Designing a nanobody against a ribosomal subunit interface protein

The most distinctive residue of this site is a phenylalanine, a hydrophobic ring on a helix otherwise rich in glutamates. It belongs to a ribosomal subunit interface protein from Pseudobdellovibrionaceae, and our sequence may cover just one domain of that protein. The binder is a nanobody of 124 residues. Every structure here, and every gain, loss or tie in binding, is a computational estimate rather than a measurement.

Target sequence: MIGATEGVSMDKLQIIWGDLERTEAIESHIFERAEKILSFSPKATNLVVNLKTINNTASAGVNTFAVNVELRLPNHQDVRAEKTGEDVYRLMTDAQHAILTQVKSKKEQHLI

Starting nanobody: QVQLVESGGGLVQAGGSLKVSCAASGRISRFYMMAWFRQAPGKEREFVSGIRWSGLTEYADSVKGRFTISRDNTKNTVSLQMDSLKPEDTAVYYCAAMKLYEKDTSDPSNYDYWGQGTQVTVSS

A model of the two together, with the target as the first chain:
Amino acid sequence: MIGATEGVSMDKLQIIWGDLERTEAIESHIFERAEKILSFSPKATNLVVNLKTINNTASAGVNTFAVNVELRLPNHQDVRAEKTGEDVYRLMTDAQHAILTQVKSKKEQHLI
Amino acid sequence: QVQLVESGGGLVQAGGSLKVSCAASGRISRFYMMAWFRQAPGKEREFVSGIRWSGLTEYADSVKGRFTISRDNTKNTVSLQMDSLKPEDTAVYYCAAMKLYEKDTSDPSNYDYWGQGTQVTVSS
């Protein structure tokens, strides 16, 4: 955990919106999830959240989204998660959990 | 918690320029938004300008084109360059930080940390 007065450097976070409409609600949800990821991975150099619509929506009329999260860590220890579904908020939450599971495992193995 | 300290205020003639700065005791890159507010005597505190973690900037209509906000994450400072100053810009200028997004970025109650302010006086 980073110390209480230092905080996490959020300029490591990059959001690639793709063709998704950028809203402050989605942005803030991603920001909060990213802060948690970075708090457990202080050696990370970059955290990239890539958002896509899976656009063959002519079927059924329901948009499907993909959320891809890449946490770049030194010494080839990068971790990734991709989630697909209809609720981008849930996808980001699930991706956060998947990233954190990998980070915690790597810490137990002393890889990071 | 984080301390914010403004500096650079003073007296300037109308049409002139002034730069105010805000130094933070900790990392400003952790905040969703850093902003400047101002308060003239007898008026409510009003939003002037803000800069988001991503670098995106916002300005009140009354200052667009005259004021420029900038930040330096390595020095933990946020600055407001004020050009073409008018007597109505006279106010105490406050630096503020929003840790996490709140819907109305112009609402002072949504900001978690505040400086003590620096006086800017524009004489006619």

Residues are numbered sequentially along each chain, without an antibody numbering scheme. The target's phenylalanine is F31, and its helical neighbours include E24, E27, S28, E32 and E35. Nearby are the strand residues L13 and I15 and a loop running from T5 to D11.

The nanobody meets that loop mainly through R27, S29 and R30 of CDR1. Its Y32 and W53 lie against the target's F31, while its R52, L100 and Y101 also engage the helix. All substitutions are in the binder, and each trial modifies the current lead, which at first is the starting design.

Trial 1 is R27G+L100I, and the binder bearing it is predicted to stick to the target less well than the current lead. The binder's R27 hydrogen bonds to the target's S9 and G7 backbone, while its L100, in CDR3, rests against the target's F31 and E32. Glycine removes the first side chain, and isoleucine moves the branch of the second closer to the backbone. The variant has no reliable modelled placement, and either change could be responsible.

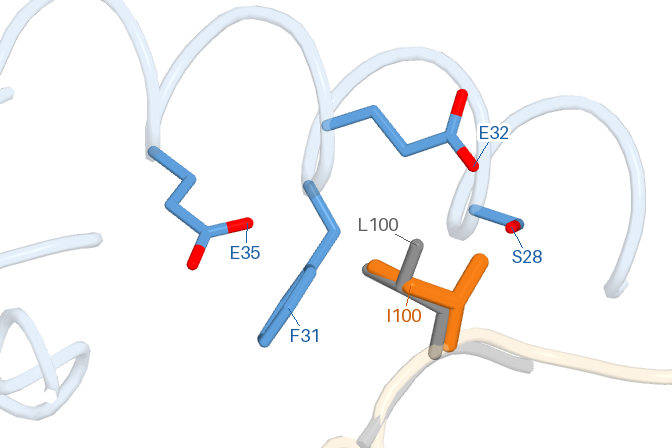
L100I beside the target's S28, F31, E32 and E35, with the old side chain gray, the new one orange and target residues blue. In every panel, a dashed line is a polar contact in that particular model; the discussion ignores those that don't recur across predictions.

Trial 2 is R30H, which I'd call a predicted loser for binding. The binder's R30 lies along the target's G7 and donates hydrogen bonds to the backbone of A4 and T5. Histidine is shorter and usually uncharged, so it probably reaches that backbone poorly, though the complex is too uncertain to show this.

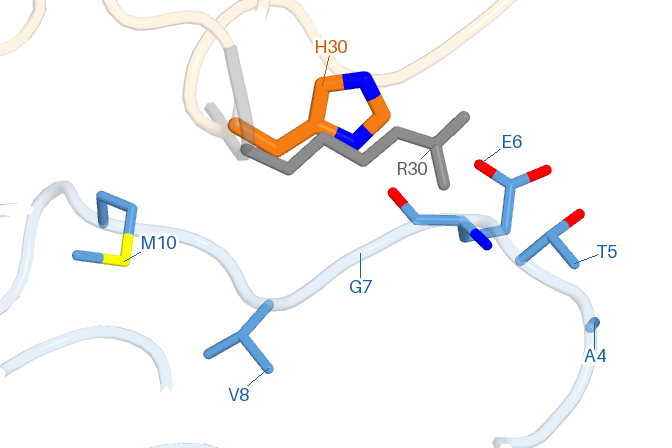
R30H with the target's A4, T5, E6, G7, V8 and M10.

Trial 3 is R27Y+S54E, and my guess, from the prediction, is that it greatly weakens binding. Tyrosine replaces the arginine that holds the target's loop. The binder's S54, in CDR2, only grazes the target's R22, and glutamate there brings negative charge toward a largely acidic site. That could be unfavorable, but without a dependable structure or separate tests we cannot assign blame.

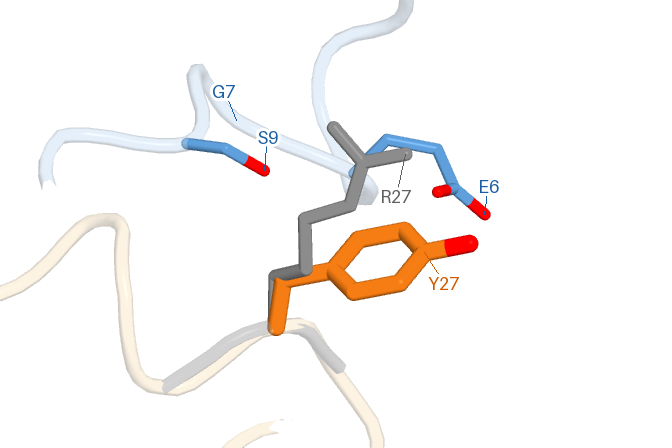
R27Y laid onto the earlier design's pose, with the target's E6, G7 and S9.

Trial 4 is R27S, and the binder bearing it is expected to stick far less well than the current lead. Serine can hydrogen bond, but it is probably too short to replace arginine's contacts with the target's G7 and S9. No clear binding arrangement emerges, and the contacts do not explain why this fares worse than the glycine pair in trial 1.

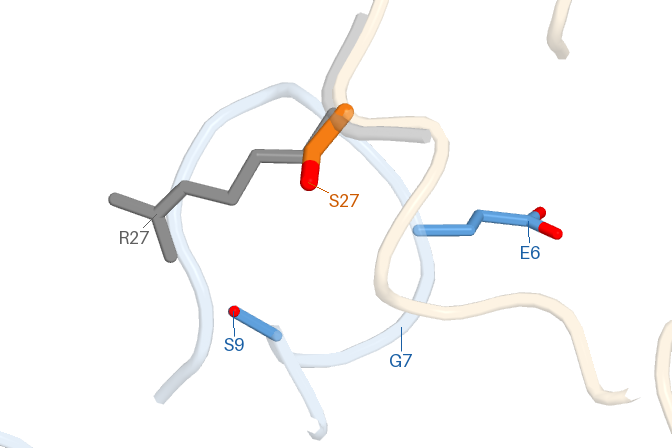
R27S near the target's E6, G7 and S9.

Trial 5 is R52S+S54T, which I'd call a heavy loser in predicted binding. The binder's R52, in CDR2, forms salt bridges with the target's E24 and E27. Serine has neither the charge nor the length for that, whereas threonine adds only a methyl group at the edge of the interface. Losing the arginine is the likelier cause, but the changes come together and the variant's position is unresolved.

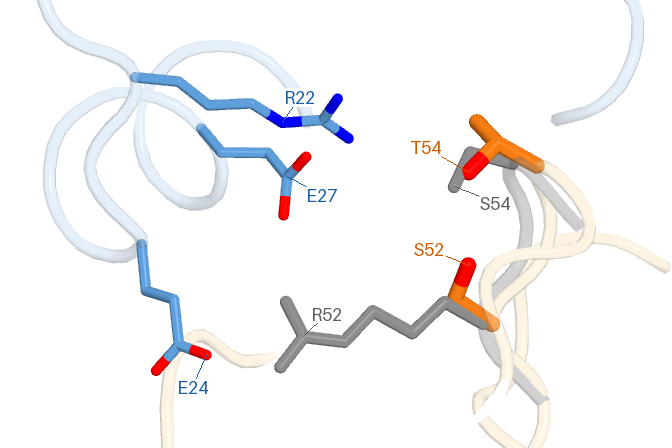
R52S and S54T laid onto the earlier design's pose, with the target's R22, E24 and E27.

Trial 6 is S29G, and my guess is that it weakens binding, as the calculation predicts. The binder's S29 hydrogen bonds to the target's S9 and pairs backbone to backbone with M10. Glycine could keep the backbone pairing, but it lacks the hydroxyl and makes CDR1 more flexible. Either effect might explain why the variant cannot be placed with confidence. The starting design remains the lead.

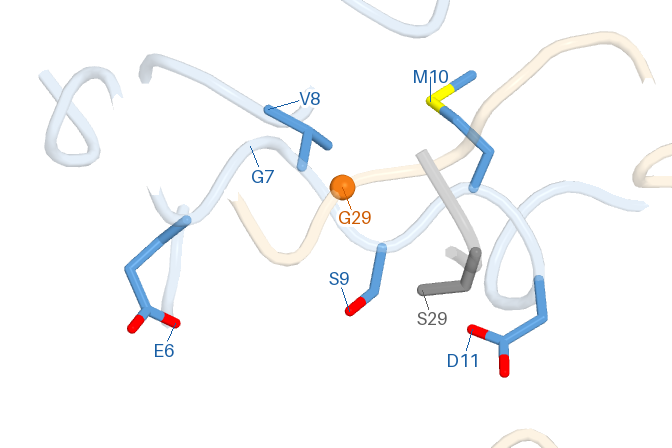
S29G laid onto the earlier design's pose, beside the target's loop from E6 to D11.

Trial 7 is L100M, and the binder bearing it is predicted to stick far better than the current lead. Leucine touches the target's F31 and E32, and methionine keeps those contacts while extending to E35. Remember that a glutamate has a nonpolar stem beneath its charged tip. A longer, unbranched side chain can plausibly settle across those stems and the aromatic ring together. L100M is carried forward.

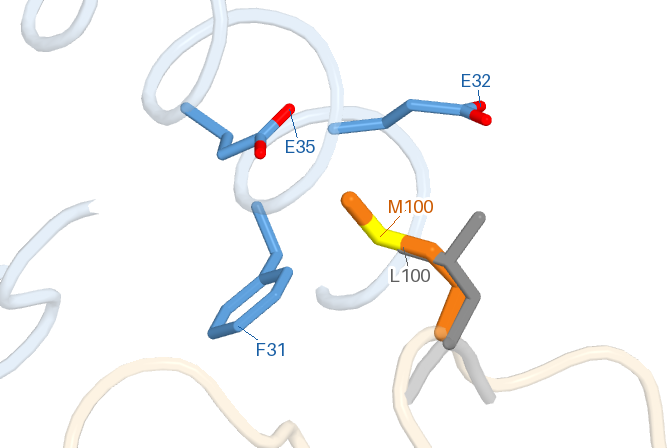
L100M with the target's F31, E32 and E35.

Trial 8 is W53F+L56S, which I'd call a predicted winner for binding. In CDR2, the binder's W53 covers the target's L13, I15, E27 and F31, and phenylalanine keeps all but I15. The neighbouring L56 merely brushes the target's R22, and serine makes no lasting contact. The smaller ring may fit more comfortably, or a polar residue may suit the edge of CDR2, but the contacts alone do not explain the gain. Both substitutions join the lead.

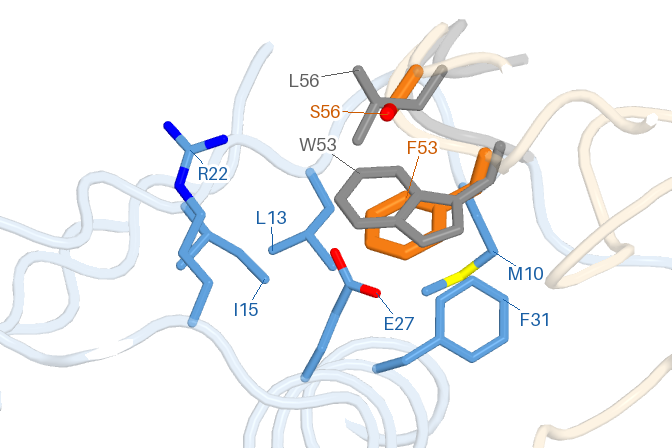
W53F and L56S with the target's M10, L13, I15, R22, E27 and F31.

Trial 9 is R30D+Y101N, and my guess, following the model, is that it sharply weakens binding. In the current lead, the binder's R30 rests on the target's G7, and Y101, in CDR3, lies against the target's E24 and S28. Aspartate reverses a charge near an acidic loop, while asparagine gives up a broad ring. Both are plausible costs, and the poorly defined complex cannot separate them.

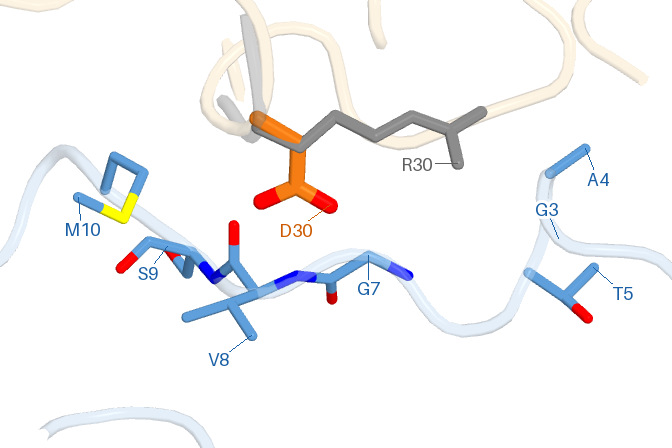
R30D laid onto the earlier design's pose, with the target's G3, A4, T5, G7, V8, S9 and M10.

Trial 10 is Y101L, and the binder bearing it is expected to stick less well than the current lead. Leucine touches the same target residues as tyrosine, E24 and S28, so the contacts offer no direct explanation. Perhaps a flat ring with a polar tip suits this surface better. Tyrosine does hydrogen bond to E24 in the starting model, although that bond is missing from the current lead.

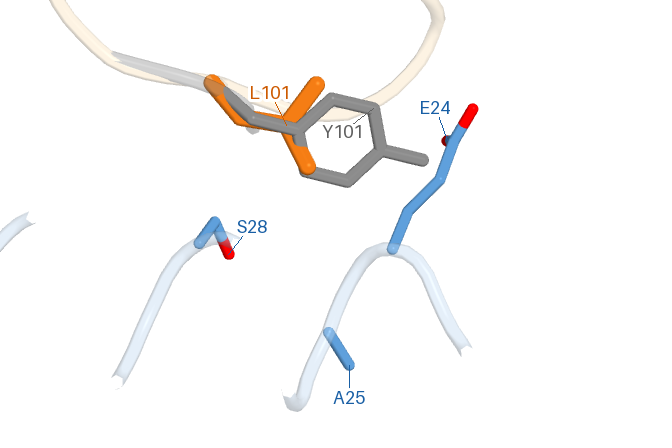
Y101L with the target's E24, A25 and S28.

Trial 11 is R27Y+R52Y, which I'd call a winner in computed binding. By now the binder's R27 only leans on the target's S9. Tyrosine keeps that contact, lies against and hydrogen bonds to E6, and pairs its backbone with that of E6. At position 52, the salt bridges to the target's E24 and E27 give way to a tyrosine that touches and hydrogen bonds to E24. Elsewhere, the binder's S29 gains a hydrogen bond to the target's M10 backbone, and its K99 gains a salt bridge to E35.

Both tyrosines are carried forward, and neither can take the credit alone. Notice that R27Y also appears in trial 3, with a different partner and an earlier lead. A poor result for a pair does not condemn each member.

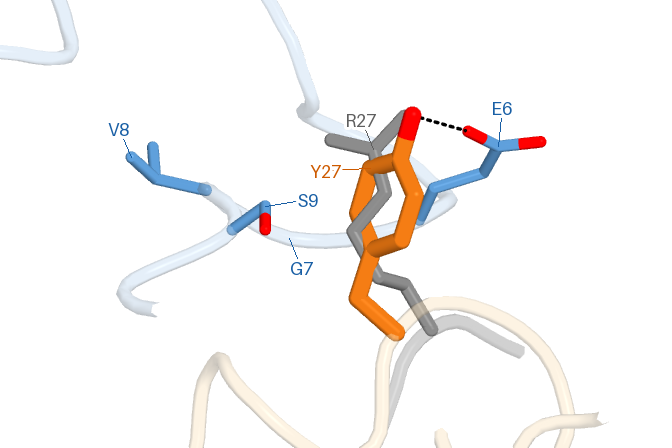
R27Y with the target's E6, G7, V8 and S9.

Trial 12 is M100R, and my guess, from the computed result, is that it leaves binding about unchanged. Methionine spans the target's F31, E32 and E35, whereas arginine touches only E32 and forms a salt bridge with it. The charge pairing seems roughly to repay the lost packing. The lead keeps methionine.

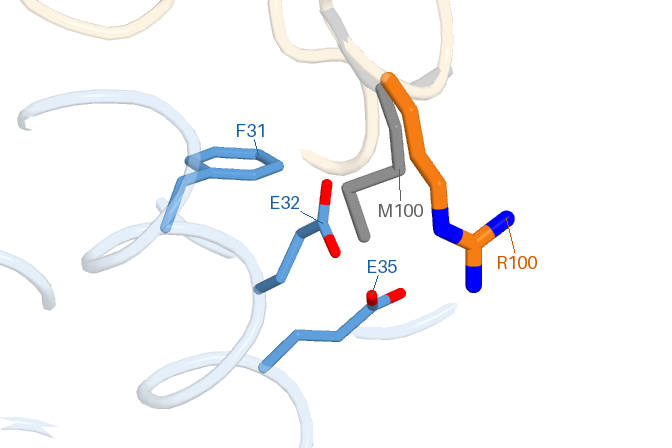
M100R with the target's F31, E32 and E35.

Trial 13 is Y27F+R30P, and the binder bearing it is predicted to stick far less well than the current lead. Phenylalanine lacks the hydroxyl that lets the binder's Y27 hydrogen bond to the target's E6. Proline replaces the arginine lying on the target's G7 and constrains the backbone next to the binder's S29. Either could disturb CDR1, and there is no trustworthy structure to tell us which.

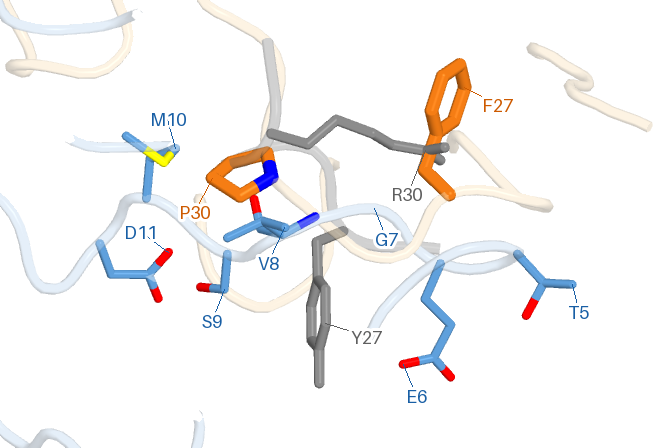
R30P and Y27F laid onto the earlier design's pose, beside the target's loop from T5 to D11.

Trial 14 is F53L+Y101G, which I'd call a major predicted loser. The binder's F53 sits against the target's L13, E27 and F31, and its Y101 now hydrogen bonds to E24 as well as touching E24 and S28. The variant gives up both rings and finds no convincing position on the target. Trial 10 suggests that losing the tyrosine contributes, but the effect of F53L alone is unknown.

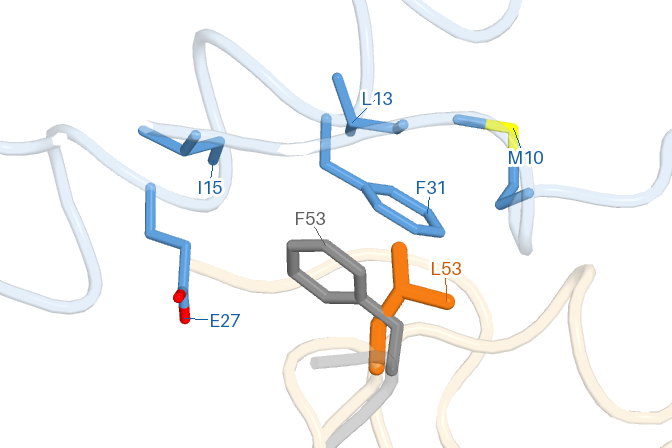
F53L laid onto the earlier design's pose, with the target's M10, L13, I15, E27 and F31.

Trial 15 is S29L+Y101K, and my guess, on the prediction, is that it severely weakens binding. The binder's S29 now hydrogen bonds to the target's S9, D11 and M10 backbone, and leucine puts hydrocarbon bulk into that polar network. Lysine at 101 might pair with the target's E24, but it sacrifices the ring. The modelled complex is unreliable, so the share of each change stays open.

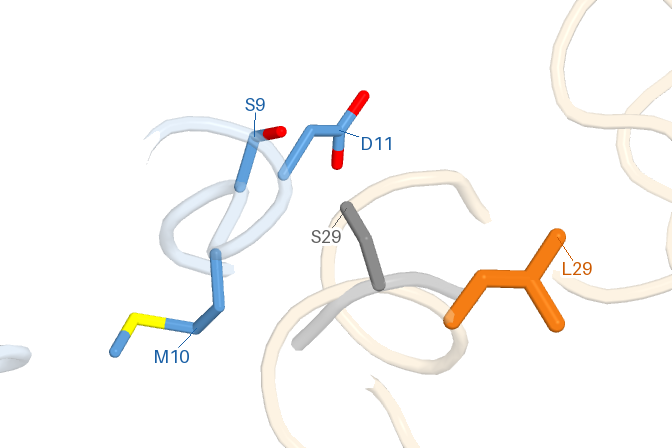
S29L laid onto the earlier design's pose, with the target's S9, M10 and D11.

Trial 16 is Y52Q, and the binder bearing it is expected to stick far less well than the current lead. The binder's Y52 both lies against and hydrogen bonds to the target's E24. Glutamine can also donate a hydrogen bond, yet the variant has no well-defined placement. I infer that this position needs the reach and flat surface that tyrosine and arginine share.

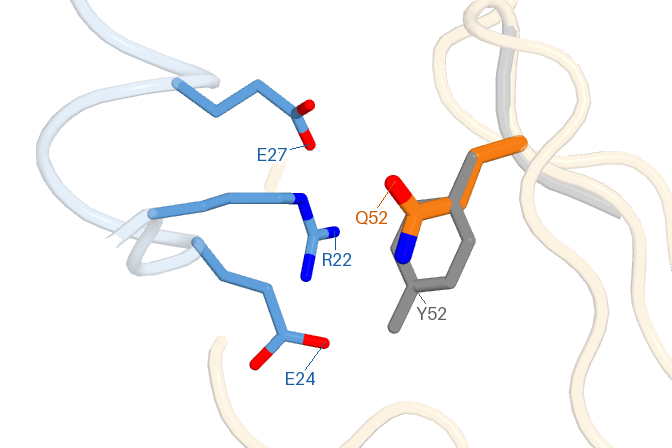
Y52Q laid onto the earlier design's pose, with the target's R22, E24 and E27.

The best design overall is the lead from trial 11, which carries R27Y+R52Y+W53F+L56S+L100M. It is predicted to bind far better than the start, and its interface is modelled with confidence.

Final nanobody: QVQLVESGGGLVQAGGSLKVSCAASGYISRFYMMAWFRQAPGKEREFVSGIYFSGSTEYADSVKGRFTISRDNTKNTVSLQMDSLKPEDTAVYYCAAMKMYEKDTSDPSNYDYWGQGTQVTVSS

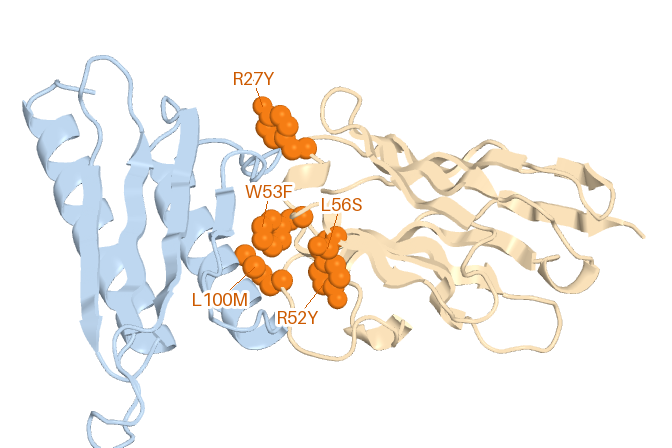
The whole final complex, with the target pale blue, the binder pale orange and the side chains that differ from the start as orange spheres.

Around the target's F31, the predictions favor aromatic residues at binder positions 32 and 53 and a long, unbranched side chain at 100, where methionine and arginine do about equally well. For the target's E24 they favor tyrosines at 52 and 101, which combine packing with hydrogen bonding, while the binder's K99 supplies a counter-charge to E35. Along the target's loop they favor tyrosine at 27, a small hydroxyl-bearing serine at 29 and arginine at 30.

The predictions argue against serine at 27, glycine at 29, histidine at 30, glutamine at 52 and leucine at 101. Added acidic residues also look risky, although they are tested only in pairs. On this acidic target, the predictions favor side chains that reach the surface and lie against it, with a polar tip where a glutamate is waiting.